A binder for the ribosomal silencing factor RsfS from Bacillota faces a mixed chemical surface. Leucines and aromatic rings lie among charged and polar groups, on a site assembled from strands, helices and loops. The problem is to cover the nonpolar parts while leaving the polar ones with partners or access to water.

The target sequence is MEDKKMQILIETILDKKGEDLIYIDVSQNNPLARFFIITTVTSNRHALAIGQALKEACEINDIPIRNVEGKSSSEWVLVDANDYIIHIFTKEARIHYGLEKLWANYPIVKVN

The starting design, a 75-residue minibinder, is NNEDKPMKLSLIEITEAMVKASQKVIEKGEDSEKVVEEFAEYMRENVPARIAEMAKKRLKEAIKIQLAEKEAAQQ

The predicted pose of the binder on its target:
């Protein structure tokens, strides 16, 4: 992986035990981001821990964060890191929303 | 870019609206053209044109693919 910012984000999530981690190259005709990164967590506390670890890693590595959003007490946390949008879901929420189905014909990489 | 009109929806709200529109067609059987146009109008009223155009195009393509997969699995 030659994208050093992507590598930092991925490794941060893996270090905090994010599961079913994928990324999707959405850069073709997407003005919001170049990549979506999606991972599964076991609890709201786990989602918040990953979100905090991402904020710290981004600050150290000069990756801009525009916003952090949450829905329904953190079953779905979104970190807007400019070129990278990270979606953190509990397992039930990931299945319920099925976000990656919207991008199924785009390049998807399974990390773990 | 930053000089476009302000977005009235957050990223999570845009994403959720797109997911829910897809589910109306795929899971609830609503008419694809009607759902896509209603979603497109909602986007045009609330986000810059570039984002609305991308969201409409992505939803339309995603529905087409998902319907084809659903029908193939039922054959």
């Amino acid at each position: 992986m030659e994208d050093k910012k992507m590598q930092i984000l991925i490794e941060t999530i893996l270090d905090k035990k994010g599961e079913d981690l994928i990324y999707i190259d959405v850069s073709q005709n997407n003005p919001l981001a170049r990549f979506f990164i999606i991972t599964t967590v076991t609890s709201n506390r786990h989602a918040l821990a990953i979100g905090q670890a991402l904020k710290e890693a981004c600050e150290i590595n000069d990756i801009p964060i525009r916003n952090v959003e949450g829905k329904s007490s953190s079953e779905w946390v979104l970190v807007d890191a400019n070129d990278y949008i990270i979606h953190i879901f509990t397992k039930e929420a990931r299945i319920h929303y099925g976000l990656e189905k919207l991008w199924a014909n785009y390049p998807i990489v399974k990390v773990n | 870019n930053n000089e476009d009109k302000p977005m009235k929806l957050s990223l999570i709200e845009i994403t959720e609206a797109m997911v829910k529109a897809s589910q109306k067609v795929i899971e609830k059987g609503e008419d694809s053209e009607k759902v896509v146009e209603e979603f497109a109008e909602y986007m045009r009223e609330n986000v810059p044109a570039r984002i609305a155009e991308m969201a409409k195009k992505r939803l339309k393509e995603a529905i087409k693919i998902q319907l084809a997969e659903k029908e193939a699995a039922q054959q």

All structures and binding effects here are computed, not measured. Each mutant is made from, and compared with, the best design so far, called the parent. Edited positions always belong to the binder.

## Mutant 1: R50E

R50, in the binder's helix 3, only grazes target P31. Against the parent, R50E is predicted to leave binding essentially unchanged, and it is not kept. The glutamate rests against P31, while binder V19 loses touch with target L99. Tolerance of a charge reversal suggests that charge matters little here.

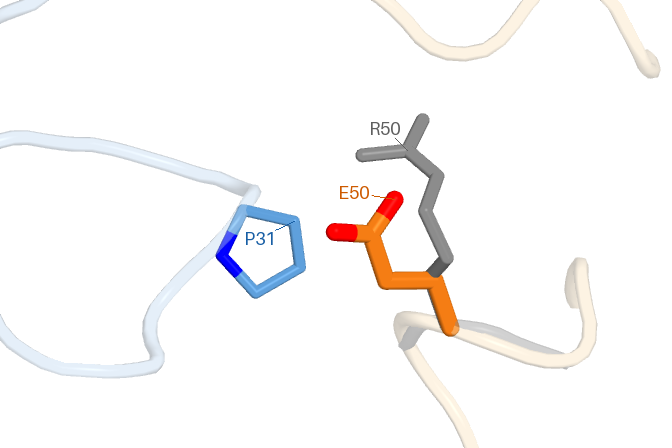
R50E beside target P31, with the old side chain gray, the new one orange and target residues blue. Here and below, any dashes link polar atoms that lie close in one sampled model; only those that persist from model to model count as bonds in the text.

## Mutant 2: I12V and I65M

I12, in helix 1, lies against target E69, G70, W76 and L78, and its backbone hydrogen-bonds to E69. I65, in helix 3, touches target N105. Together, I12V and I65M are a large predicted loss for binding and are discarded. Valine gives up G70 for K71, and methionine keeps N105. The shorter valine may fill its space less well, but either edit could be responsible.

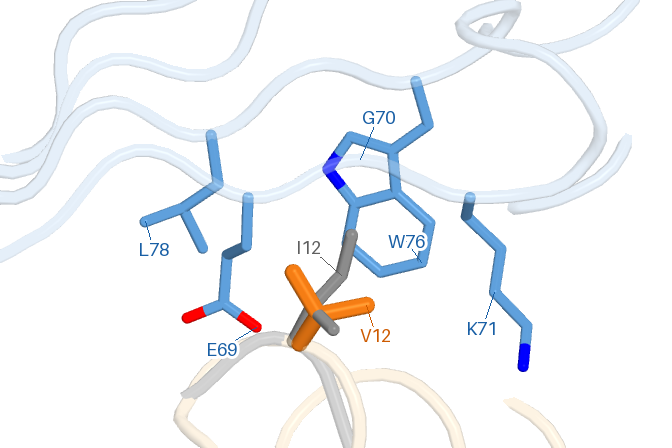
I12V with target E69, G70, K71, W76 and L78.

## Mutant 3: K57R

K57, in helix 3, brushes target N29. The K57R variant's modelled grip is about as tight as before, so the parent stays. Arginine preserves the positive charge and the glancing contact, which probably explains the indifference.

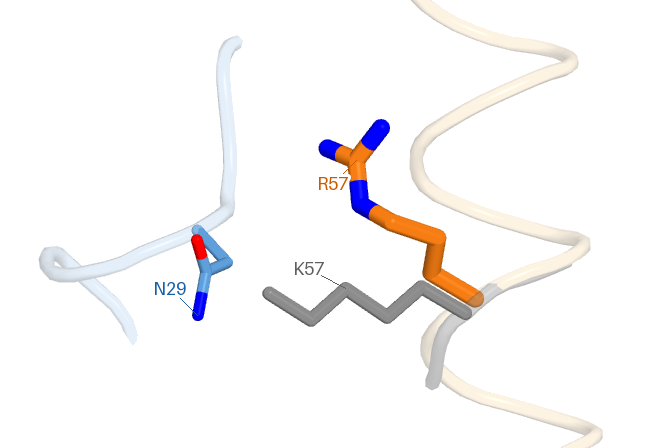
K57R near target N29.

## Mutant 4: L11Y and S22V

In helix 1, L11 nestles among target L32, L78, D80 and I85, while S22 scarcely reaches target L102. L11Y with S22V greatly weakens predicted binding, and both are dropped. Tyrosine loses L32 and D80, and valine remains marginal. Binder T15 and V19 also leave target L99, and binder E16 leaves target W76. A bulky ring may displace the helix, although S22V cannot be excluded.

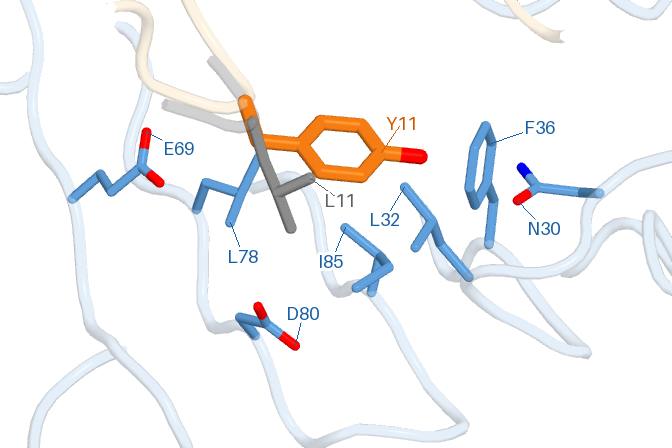
L11Y with target N30, L32, F36, E69, L78, D80 and I85.

## Mutant 5: S10G

S10, in the loop leading into helix 1, hydrogen-bonds to target E69. With S10G installed, the binder is expected to be far inferior, and serine stays. Glycine hardly contacts E69. Removing the side chain eliminates the hydrogen bond and also frees the backbone, which may loosen the start of the helix.

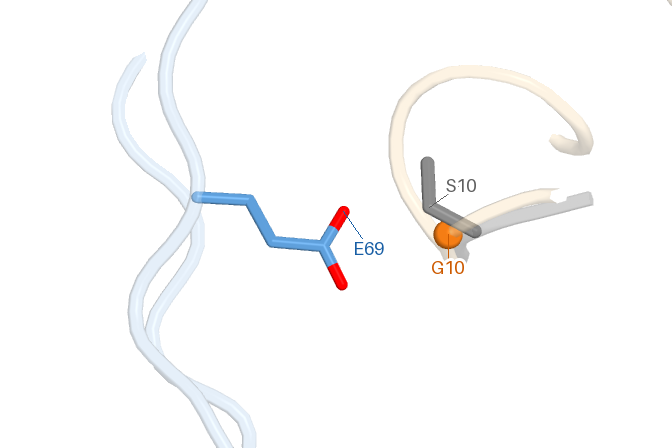
S10G next to target E69.

## Mutant 6: R50N and R58Q

R50 lies at the fringe, by target P31. R58, also in helix 3, rests on target W103 and Y106 and hydrogen-bonds to N105, Y106 and the backbone of L102. Against the parent, R50N with R58Q is predicted to give a better binder, and this mutant becomes the parent.

Asparagine remains peripheral. Glutamine keeps the hydrogen bonds, though it no longer packs against Y106. Binder M18 moves from target L102 to W103, and binder V19 leaves target L99. A compact, neutral amide may suit this partly nonpolar patch, but neither edit is tested alone.

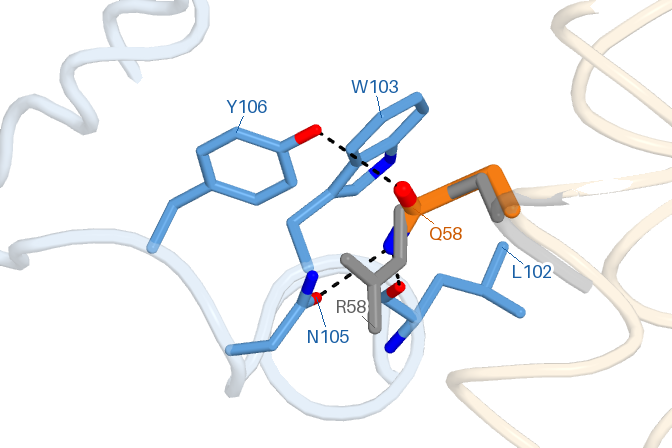
R58Q with target L102, W103, N105 and Y106.

## Mutant 7: I12N and M18G

I12 covers the target's strands around W76 and L78, and M18, further along helix 1, now touches target W103. The combination of I12N and M18G is a severe computed loss for binding and is rejected. Asparagine contacts only E69, glycine merely skims L102, and the backbone hydrogen bonds from binder positions 11 and 12 to target E69 disappear. Both edits remove hydrophobic surface, and glycine also tends to destabilize helices, so both may contribute.

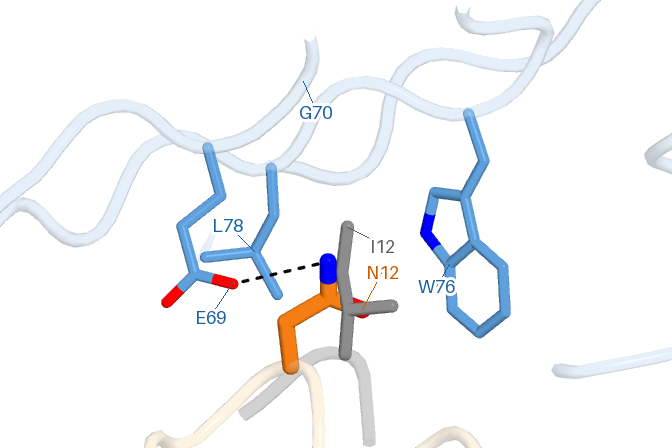
I12N with target E69, G70, W76 and L78.

## Mutant 8: L11F and Q58I

L11 sits by target L32, L78, D80 and I85, and Q58 hydrogen-bonds to target L102, N105 and Y106. The L11F, Q58I variant's predicted grip is much looser than before, so neither is retained. Phenylalanine loses D80 and the backbone bond to E69. Isoleucine lies against W103 and Y106, but its side chain cannot hydrogen-bond. Crowding at 11 and unsatisfied polar groups near 58 are both plausible causes.

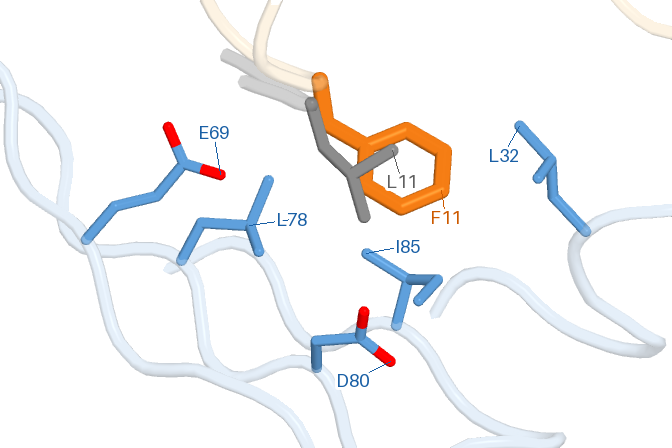
L11F with target L32, E69, L78, D80 and I85.

## Mutant 9: I12K and A62R

I12 packs against target E69, G70, W76 and L78, and A62, in helix 3, against target L102. I12K with A62R weakens modelled binding, and the parent stands. Lysine keeps much of the packing but trades the backbone bond to E69 for a hydrogen bond to the backbone of W76. Arginine bonds to the backbone of target H96 and Y97, while binder Q23 and Q58 lose their bonds to target H96 and L102, respectively. The new hydrogen bonds apparently do not repay what is disturbed.

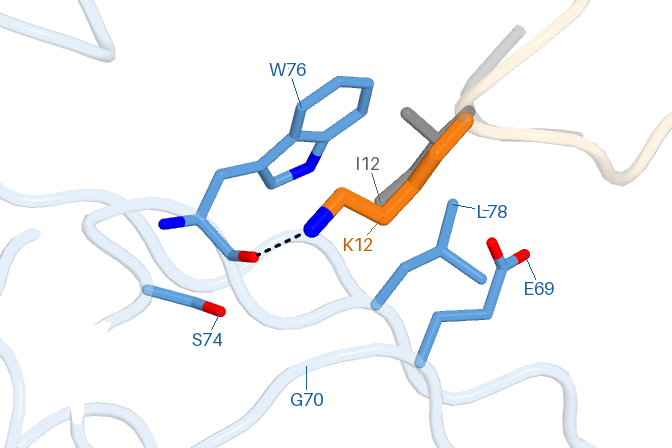
I12K with target E69, G70, S74, W76 and L78.

## Mutant 10: A62L

A62 presents just a methyl group to target L102. With A62L installed, the binder is predicted to be much poorer, so alanine remains. Leucine still touches L102, but binder M18 leaves target W103, and binder Q23 and Q58 lose the same hydrogen bonds as in the A62R mutant. The shared pattern suggests that a large side chain here wedges the partners apart.

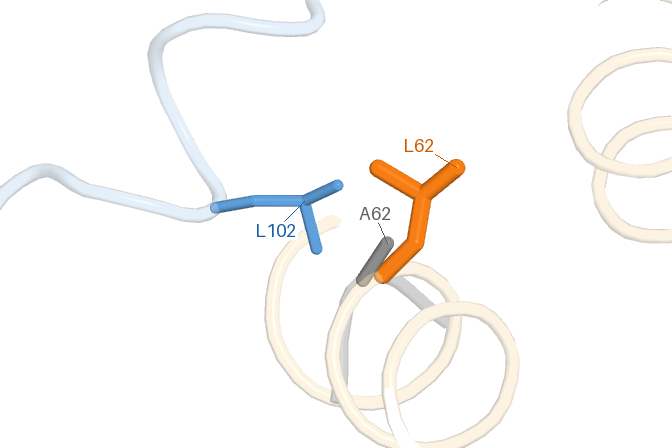
A62L at target L102, with the old binder laid onto the new pose.

## Mutant 11: E16P

E16, within helix 1, leans on target W76 and Y97. Against the parent, E16P is predicted to leave a far poorer binder and is set aside. Proline retains only W76, the binder shifts on the target, and binder S10 and L11 lose their hydrogen bonds to target E69. Lacking a backbone NH, proline probably distorts the helix that positions these residues.

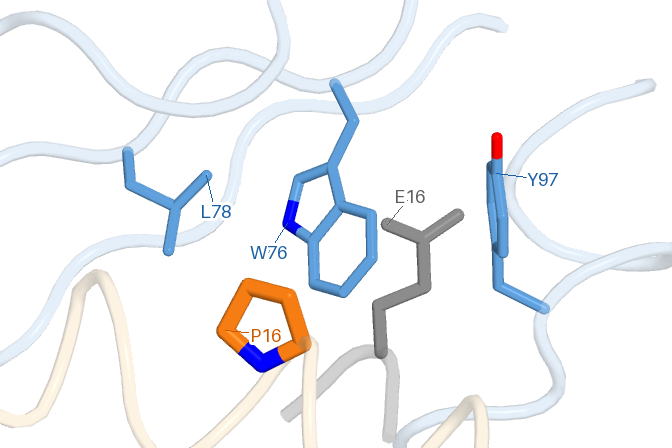
E16P with target W76, L78 and Y97.

## Mutant 12: I12M

I12 contacts target E69, G70, W76 and L78, with a backbone hydrogen bond to E69. I12M is a predicted gain for binding and is carried forward in the new parent. Methionine preserves all these contacts and also reaches K71. Elsewhere, binder M18 regains target L102, while binder Q58 loses its hydrogen bond to target Y106. A long, flexible, uncharged chain probably follows this surface better than branched isoleucine. Reaching K71 seems insufficient in itself, since valine also does so.

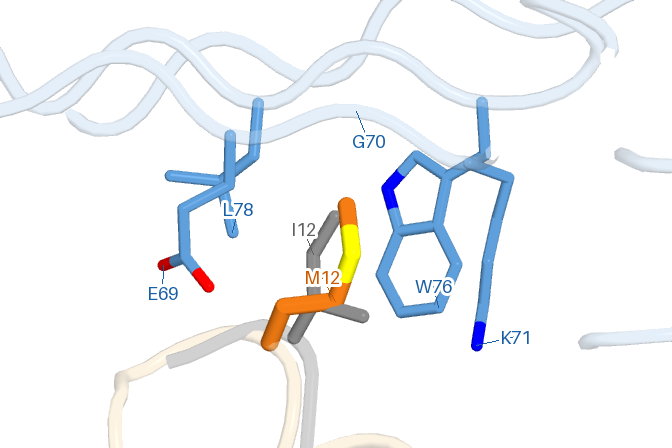
I12M with target E69, G70, K71, W76 and L78.

## Mutant 13: S10R

S10 still donates its hydrogen bond to target E69. The S10R variant's computed grip is neither appreciably tighter nor looser, and the edit is not adopted. Arginine lies against E69 without that bond. The serine hydroxyl thus appears replaceable, and the penalty for glycine more likely reflects flexibility or the absence of any side chain.

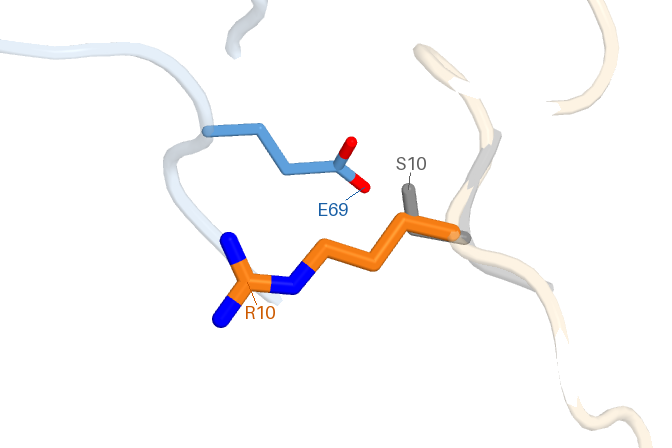
S10R next to target E69.

## Mutant 14: E16D and M54V

In this parent, E16 forms a salt bridge with target K71 and touches W76. M54, in helix 3, spans target N30, P31, L32 and W103. E16D with M54V weakens predicted binding, and the pair is discarded. Aspartate keeps W76 but loses the salt bridge, and valine contacts only P31. Both replacements seem too short, though their separate costs are unknown.

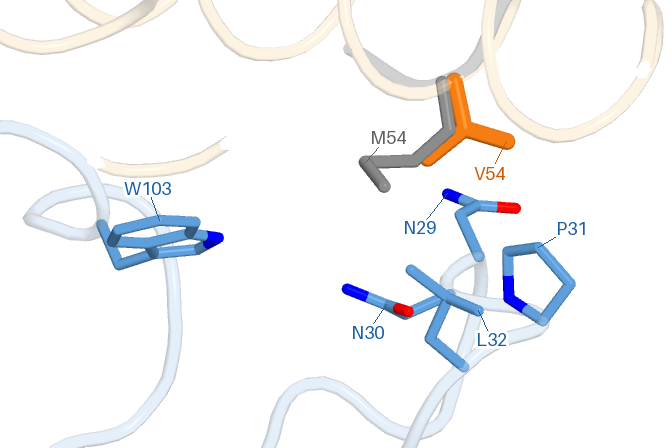
M54V with target N29, N30, P31, L32 and W103.

## Mutant 15: Q58R and E61R

Q58 rests on target W103 and Y106 and bonds to L102 and N105, while E61, a helical turn away, touches N105. With Q58R and E61R installed, the binder is expected to be greatly inferior, so the parent is retained. R58 recovers the bond to Y106, but R61 nearly loses N105, and binder M18 and M54 both leave target W103. Neighboring arginines may repel each other or disturb packing on the tryptophan; neither edit can be singled out.

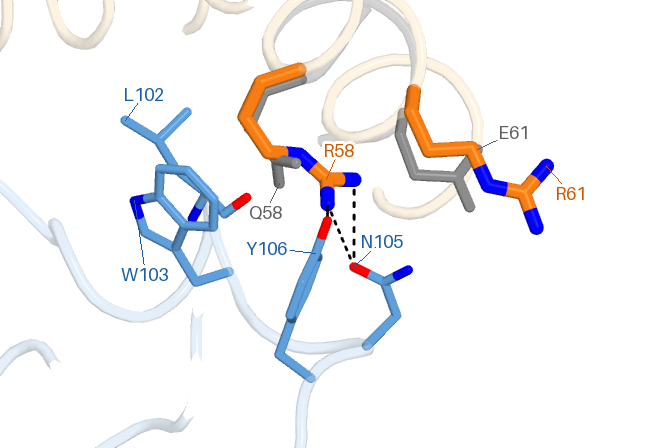
Q58R and E61R with target L102, W103, N105 and Y106.

## Mutant 16: M18Q

M18 lies against both L102 and W103 of the target. Against the parent, M18Q is predicted to give a poorer binder and is not kept. Glutamine holds L102 but not W103, which binder M54 also loses. The hydrogen bond to target N105 passes from binder Q58 to E61. Because glutamine is close to methionine in size, polarity is the likely fault.

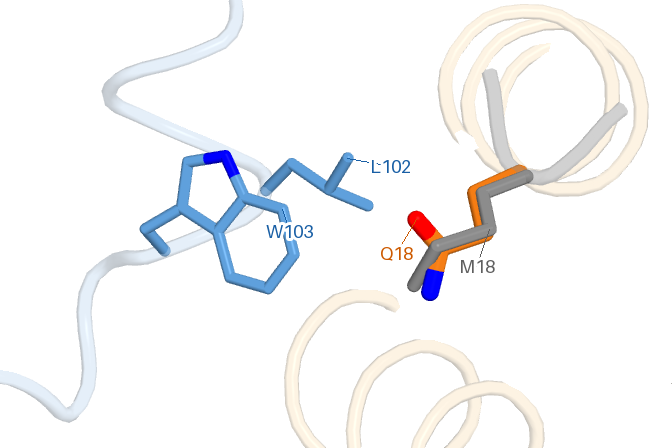
M18Q with target L102 and W103.

## Mutant 17: M18E and Q66L

M18 covers target L102 and W103, and Q66, in helix 3, touches target K101. M18E with Q66L is a modelled loss for binding, and both are dropped. Leucine keeps K101, but glutamate only grazes L102. Binder M54 again leaves target W103, and binder Q58 and E61 lose their hydrogen bond and packing, respectively, with target N105. The resemblance to M18Q points toward position 18, although Q66L is not tested separately.

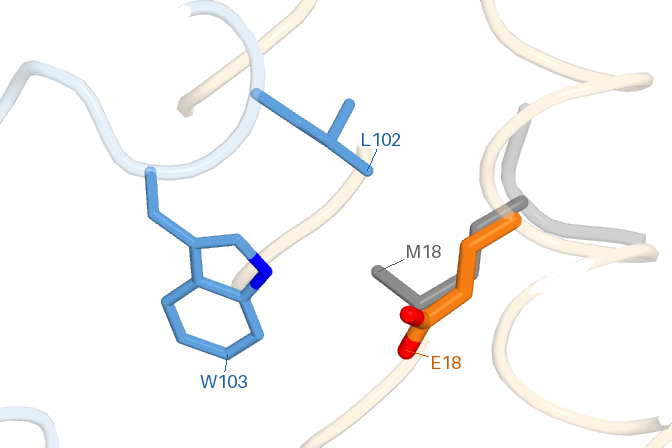
M18E with target L102 and W103.

## Mutant 18: E61Q

E61 rests against target N105. The E61Q variant's predicted grip is about the same as before, and the parent is unchanged. Glutamine makes the same contact, suggesting that the negative charge is dispensable.

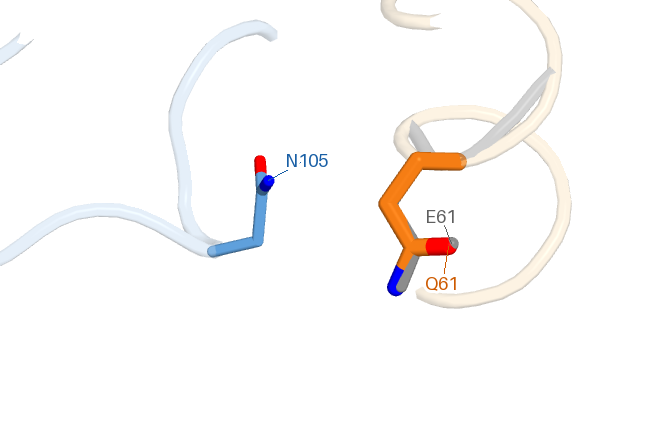
E61Q beside target N105.

## The resulting design

The best design is mutant 12, which carries I12M, R50N and R58Q and is predicted to bind far better than the starting design, with a confidently modelled interface.

Its sequence is NNEDKPMKLSLMEITEAMVKASQKVIEKGEDSEKVVEEFAEYMRENVPANIAEMAKKQLKEAIKIQLAEKEAAQQ

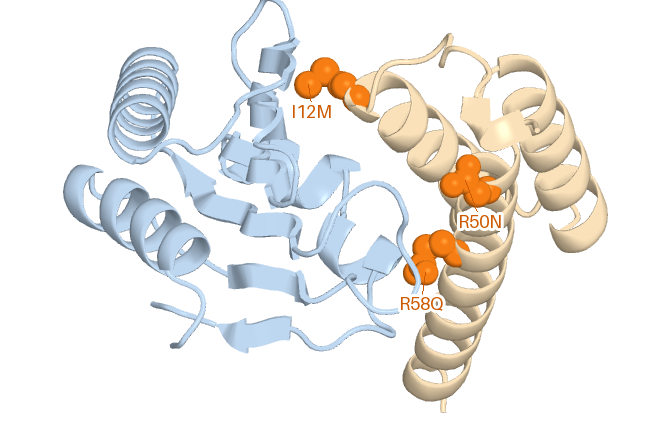
The final complex, with the target pale blue, the binder pale orange and side chains that differ from the start as orange spheres.

## What the target wants

On helix 1, the predictions favor nonpolar side chains of well-matched shape. These are leucine at 11 against target L32, L78 and I85, methionine at 12 across target W76 and L78, and methionine at 18 on target L102 and W103. Polar contacts accompany them, from the binder's backbone at 12 to target E69, binder E16 to target K71, and binder Q23 to the backbone of target H96.

On helix 3, they favor a long methionine at 54 spanning the target's P31 loop and W103, a compact hydrogen-bonding glutamine at 58, and a small alanine at 62 facing target L102. Binder positions 50 and 57 appear more permissive, as does 61 for a neutral amide.

Single edits argue against glycine at 10, proline at 16, a polar residue at 18 and bulk at 62. Paired edits warn, less certainly, against aromatic rings at 11, short or polar residues at 12, shortening 16 and 54, and arginines at both 58 and 61.